# Editing a nanobody against a CHC2-type zinc finger protein

The target is a zinc finger CHC2-type domain-containing protein from Mucilaginibacter: MISPDFKTLHAQVQQKAPIVSIISSYLSLQPSRRGMRGNCPFHTDQTNSLMVSAEKNIFKCFGCGEEGGPAEFISRIGNIPIEQSIELLAGRLNITQNA

The starting nanobody, numbered sequentially along its chain: EVKLVESGGGLVQPGGSLRLSCAASGSIYPMSRMGWYRQTPGKQRDLVADISLIGVINYGDSVKGRFTISRDNTKNTVYLQMNSLKPEDTAVYYCYGIDYVLNEYWGQGTQVTVSS

Co-folded model of the target and the binder:
């Protein structure tokens, strides 16, 4: 069970962690009319089904349905529990948990 | 503390081969991307090759077809197999890595010299 401040920490990480830069460290993204696109790493994809929005700071794959923000991407790609991914990102961003 | 430790440089004849290694120590999780840059005196560092955690590879145009990058995620180590070496490949080769939260790391460099 996570304290209420963990949900606040998640929201701050979601707002502040740069999803395009994070995802670009794992795979190639190309500009498109609706943001950035690339091959989804979560299923066999050769059709650039992964959409990444810098404005909304989210990703979504229209092929397999995976979606989320920076913490969700790191959790999924690195096989890291979501709470730990939030803490790691918060540490990098110097965001502290407050009760 | 994360450190990149390079090995494998040296002197080789044209047409020869070398294998570079770089291990990332001090990181709990594998680097999101690792690779190599090279620099000759008076020039900027140029990408040689990099490879992501999921195997997405980029090569510099001058090394495509001659160099092969690979990584062992369990050892947090990247390898560069350099074949068909030419005198213009002579440079200091720097290991480069970026972690899962975008911290950048550089090795101290290893000299590769291709000469008769």

Every structure and outcome here reflects a prediction model's view of the interface, not a lab measurement.

## Step 1: R33Q+N58Y

Does R33Q+N58Y bind more tightly or more loosely than the starting design?

Prediction: More loosely.

The binder's Arg33, in CDR1, hydrogen-bonds to the backbone of target Ser25, while Asn58 in CDR2 makes no steady contact. The variant cannot be placed confidently. The shorter glutamine may miss that bond, but neither edit is tested alone. The starting design remains the current lead.

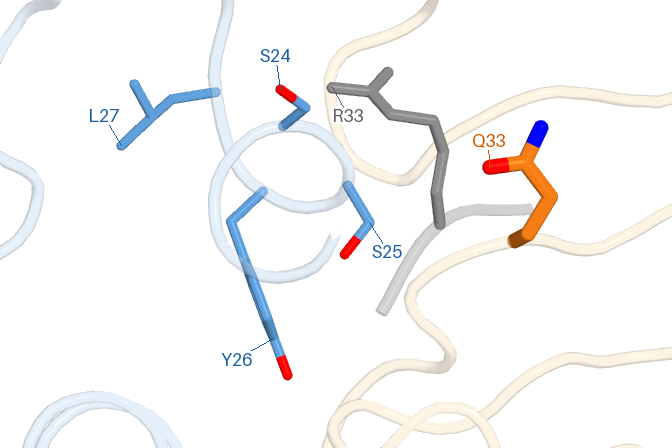
R33Q, with the old side chain gray, the new one orange, and target Ser24 to Leu27 blue. The close-ups each come from a single predicted structure, whose polar contacts are dashed; the text counts only contacts that most of the models share.

## Step 2: S52D

In which direction does S52D push binding?

Prediction: Downward.

Ser52 in CDR2 rests against target Tyr26 and hydrogen-bonds to its backbone. Aspartate leaves the binding mode uncertain, perhaps because it replaces a small hydrogen-bond donor with a charge. Serine stays.

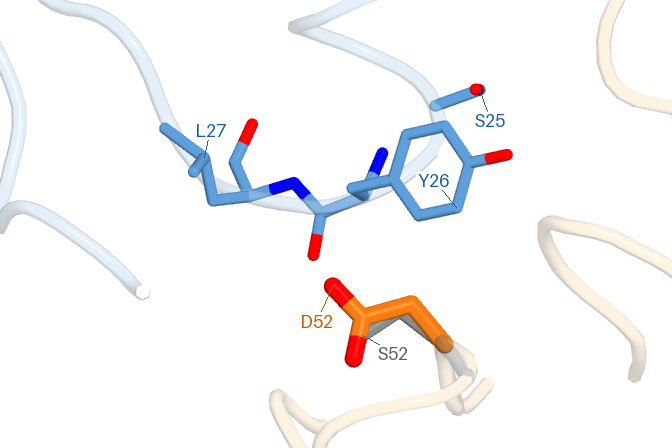
S52D, overlaid on the earlier pose beside target Ser25, Tyr26 and Leu27.

## Step 3: R33H

Does R33H enhance binding?

Prediction: No, it reduces binding.

With histidine, no reliable complex emerges. Its ring probably cannot reach the backbone of target Ser25 as the binder's long arginine does. The edit is dropped.

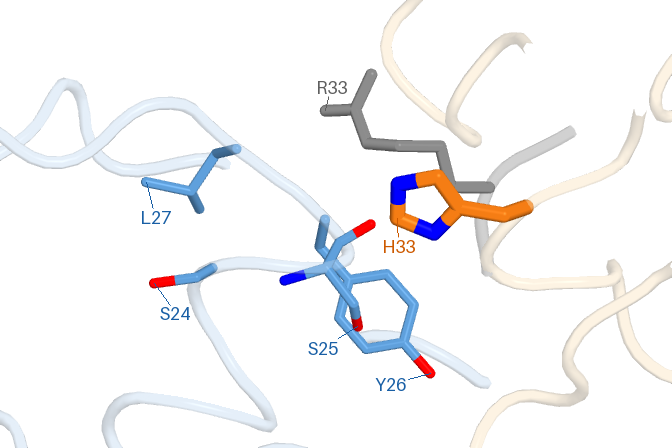
R33H beside target Ser24 to Leu27.

## Step 4: S32A

Does S32A damage the interface?

Prediction: No, it likely benefits binding.

Ser32 in CDR1 hydrogen-bonds to target Ser25 and lies against Tyr26. Alanine gives up the bond but keeps the packing, suggesting that a small nonpolar group suits this spot better than a hydroxyl. The variant becomes the current lead.

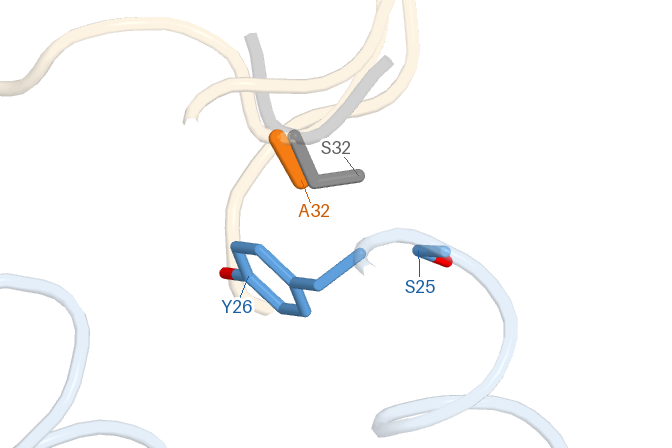
S32A next to target Ser25 and Tyr26.

## Step 5: R33H

With Ala32 in the binder, does R33H tighten or loosen binding?

Prediction: It loosens binding greatly.

The binder's Arg33 still bonds to the backbone of target Ser25 in the current lead, and histidine again gives no dependable arrangement. The neighboring alanine does not rescue it, so arginine stays.

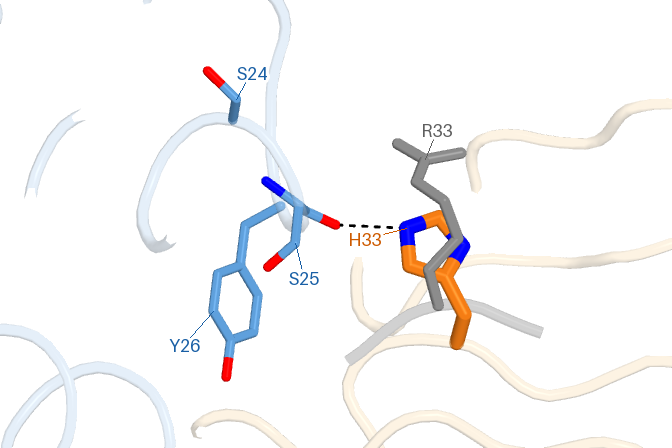
R33H near target Ser24, Ser25 and Tyr26.

## Step 6: N103D

Which way does N103D move binding?

Prediction: Sharply downward.

Asn103 in CDR3 hydrogen-bonds to target Arg92. Aspartate looks like a natural salt-bridge partner, yet the variant has no convincing placement. The contacts do not explain why, and the edit is discarded.

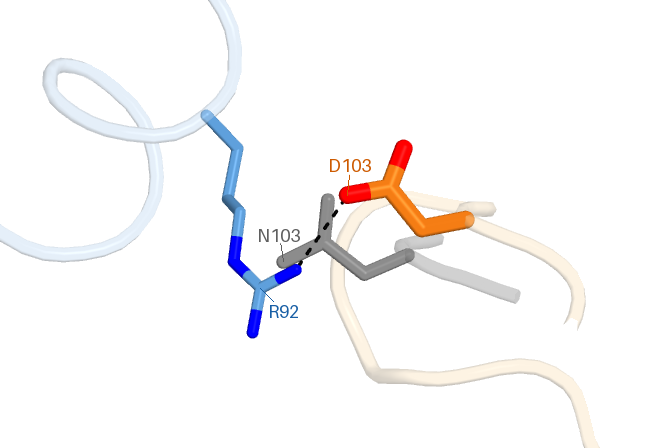
N103D with target Arg92.

## Step 7: N103Y

Does N103Y improve binding?

Prediction: No, binding is about the same.

Tyrosine lies against target Arg92 instead of hydrogen-bonding to it, and the binder's Val101 loses its backbone bond to that arginine. The new packing may offset those losses. The current lead keeps asparagine.

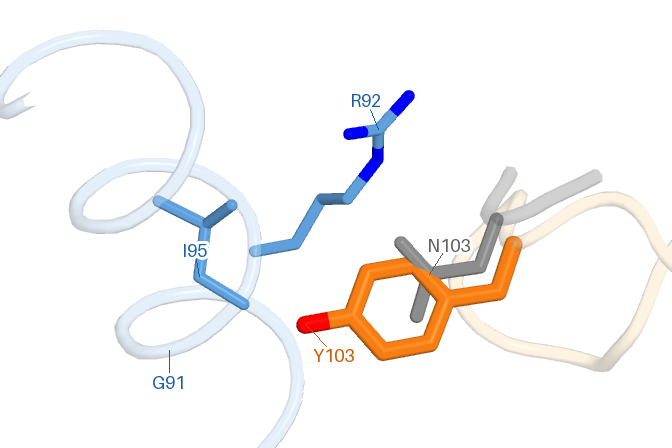
N103Y beside target Gly91, Arg92 and Ile95.

## Step 8: V56T

Does V56T harm the interface?

Prediction: No, binding likely holds.

In the current lead, Val56 of CDR2 only grazes target Tyr26, Leu27 and Ser28. Threonine adds a hydrogen bond to the Tyr26 backbone, which may merely replace one to water. Valine is retained.

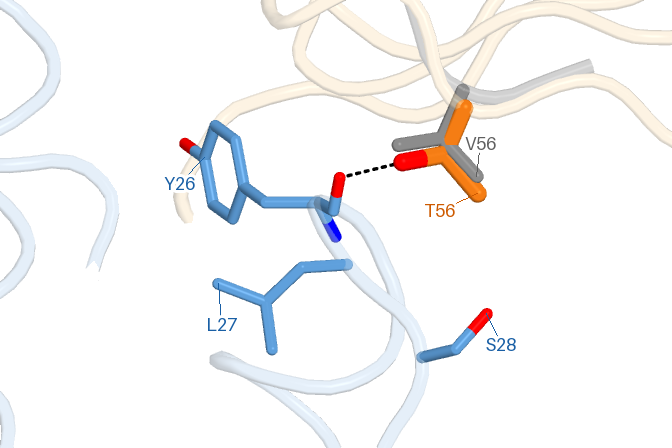
V56T alongside target Tyr26, Leu27 and Ser28.

## Step 9: R33I

Does R33I bind more tightly or more loosely than the current lead?

Prediction: Far more loosely.

Isoleucine's side chain cannot replace arginine's hydrogen bond to target Ser25, and the modelled complex becomes unreliable. Together with the histidine results, this suggests a need for a long donor. Arginine stays.

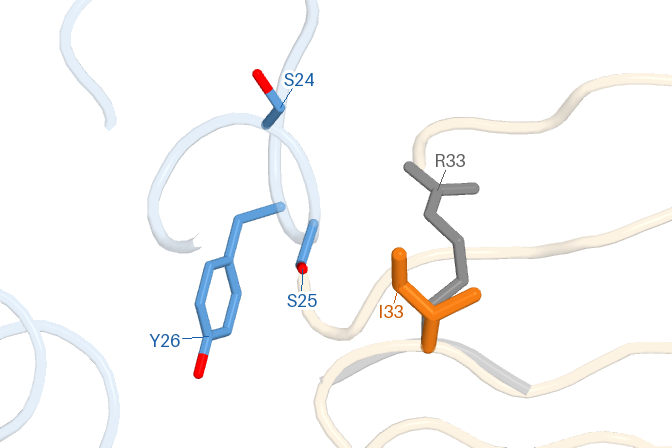
R33I, overlaid on the earlier pose near target Ser24, Ser25 and Tyr26.

## Step 10: S52M+Y100M

Where does S52M+Y100M push binding?

Prediction: Downward.

The binder's Met52 touches target Tyr26 and Leu27 but lacks serine's bond to the Tyr26 backbone. In CDR3, Tyr100 contacts target Ile74 and Ile80, whereas Met100 keeps only Ile74. The binder's Ala32 gains contact with target Ser25, while Arg33 loses its bond there.

The lost bonds may outweigh the added packing, though neither edit can be singled out. Both are dropped.

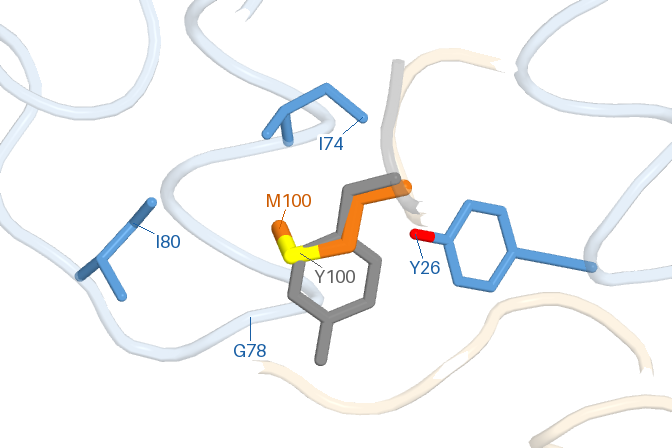
Y100M among target Tyr26, Ile74, Gly78 and Ile80.

## Step 11: I28L+L102S

Does I28L+L102S enhance binding?

Prediction: Yes, by a large margin.

Ile28 in CDR1 has no steady contact, and leucine there just brushes target Gln84. Leu102 in CDR3 sits against target Ser21 and Ile22, while serine only skims those two, Ser25 and Arg92. Such light contacts do not explain the gain or show which edit supplies it. Both enter the current lead.

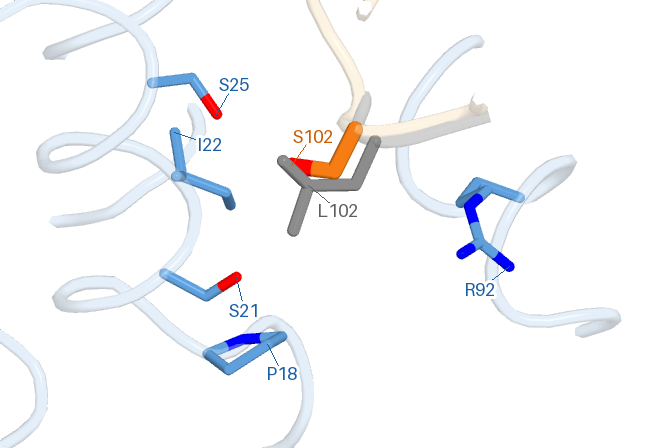
L102S near target Ser21, Ile22, Ser25 and Arg92.

## Step 12: V101D

Does V101D damage the interface?

Prediction: Yes, binding likely suffers badly.

Val101 in CDR3 nestles against target Leu88, Leu89 and Arg92, and its backbone bonds to Arg92. Aspartate yields no trustworthy complex, plausibly because burying a charge against leucines is costly. Valine stays.

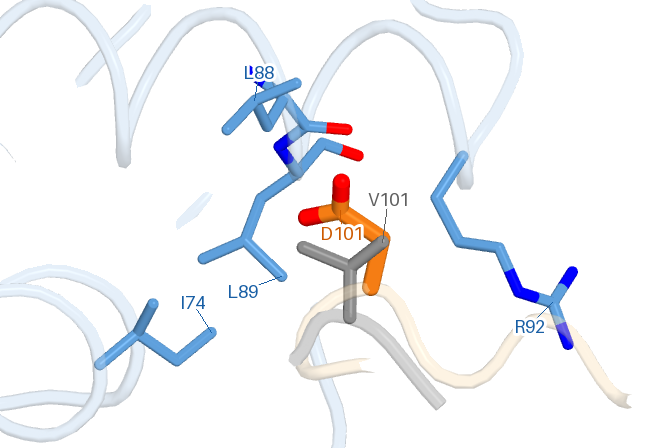
V101D, overlaid on the earlier pose among target Ile74, Leu88, Leu89 and Arg92.

## Step 13: Y29D+I54L

Does Y29D+I54L make binding tighter or looser?

Prediction: Much looser.

Tyr29 in CDR1 covers target Ile80, Gln84 and Leu88, while Ile54 in CDR2 meets target Tyr26, Leu27 and Ile77. The variant's placement is uncertain. Trading an aromatic ring for a charge is the harsher change, but the edits are not separated. Neither is kept.

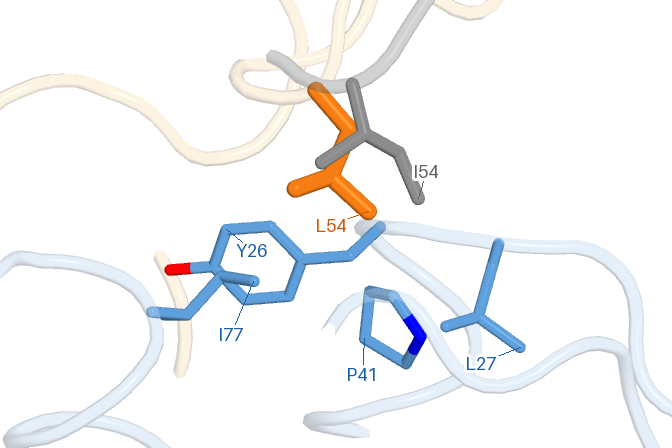
I54L beside target Tyr26, Leu27, Pro41 and Ile77.

## Step 14: A32M

In which direction does A32M shift binding?

Prediction: Steeply downward.

The binder's Ala32 fits against target Tyr26, and with methionine no clear binding mode survives. Since serine and alanine both fit, the space is probably too tight for a long side chain. Alanine remains.

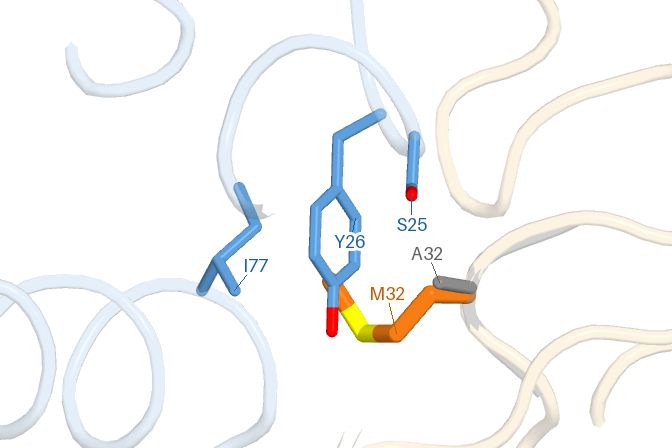
A32M, overlaid on the earlier pose near target Ser25, Tyr26 and Ile77.

## Step 15: Y100L

Does Y100L strengthen binding?

Prediction: Yes, it strengthens binding.

The current lead's Tyr100 leans on target Ile80 and Leu88. Leucine instead meets target Tyr26, Ile74 and Gly78, and its backbone hydrogen-bonds to Tyr26. The binder's Val101 also gains contact with target Ile74. The smaller, branched side chain may let CDR3 settle closer, and the edit joins the current lead.

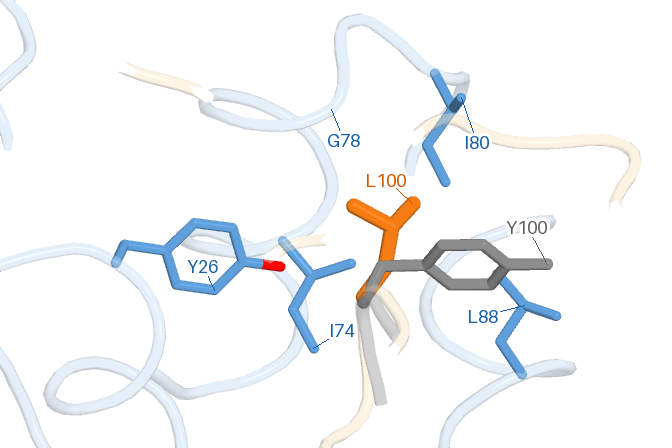
Y100L among target Tyr26, Ile74, Gly78, Ile80 and Leu88.

## Step 16: I54G

Does I54G hurt the interface?

Prediction: Yes, binding likely suffers.

The binder's Ile54 presses against target Tyr26, Leu27 and Ile77, whereas glycine scarcely reaches Tyr26, Pro41 and Ile77. Binder Leu53 picks up target Ile77, and Ser102 bonds to target Ser25, but Leu100 loses target Gly78 and Val101 loses target Ile74. The new contacts apparently cannot replace the missing hydrophobic bulk, so isoleucine stays.

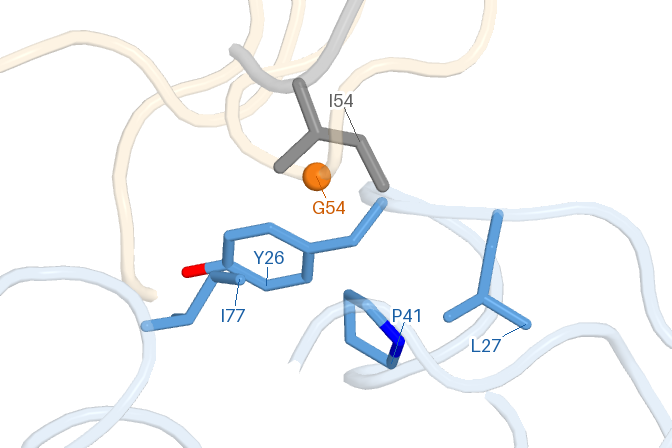
I54G near target Tyr26, Leu27, Pro41 and Ile77.

## What this target wants

The best design carries I28L+S32A+Y100L+L102S. It has a confidently modelled interface and is predicted to bind far better than the starting nanobody.

Final sequence: EVKLVESGGGLVQPGGSLRLSCAASGSLYPMARMGWYRQTPGKQRDLVADISLIGVINYGDSVKGRFTISRDNTKNTVYLQMNSLKPEDTAVYYCYGIDLVSNEYWGQGTQVTVSS

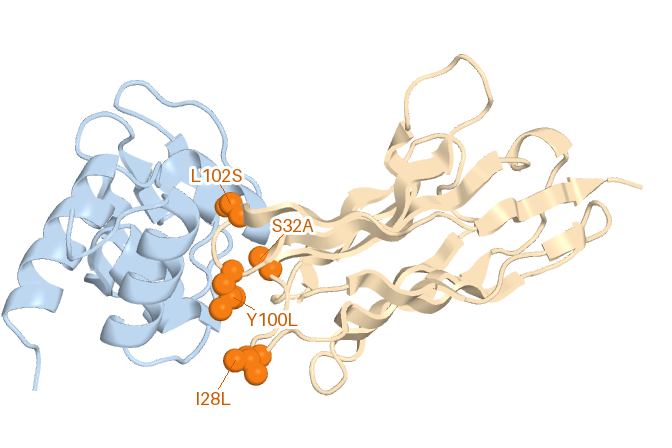
The final complex, with the target pale blue, the binder pale orange and the edited side chains as orange spheres.

The predictions favor a close fit around target Ser25 and Tyr26. On the binder, that means a small Ala32, Arg33 and Ser52 to hydrogen-bond to the target backbone, and hydrophobic bulk from Leu53 and Ile54.

They also favor nonpolar cover for the nearby helices. The binder's Leu100 and Val101 together span target Ile74, Gly78, Leu88 and Leu89, while its aromatic Tyr29 covers target Ile80, Gln84 and Leu88. Binder position 103 accepts asparagine or tyrosine beside target Arg92. Leu28 and Ser102 are favored in the binder as a pair, their separate roles unknown.

The predictions argue against replacing the binder's Arg33, putting a long side chain at 32 or removing the one at 54. They also disfavor aspartate at 52, 101 and 103, even where a target arginine lies close by.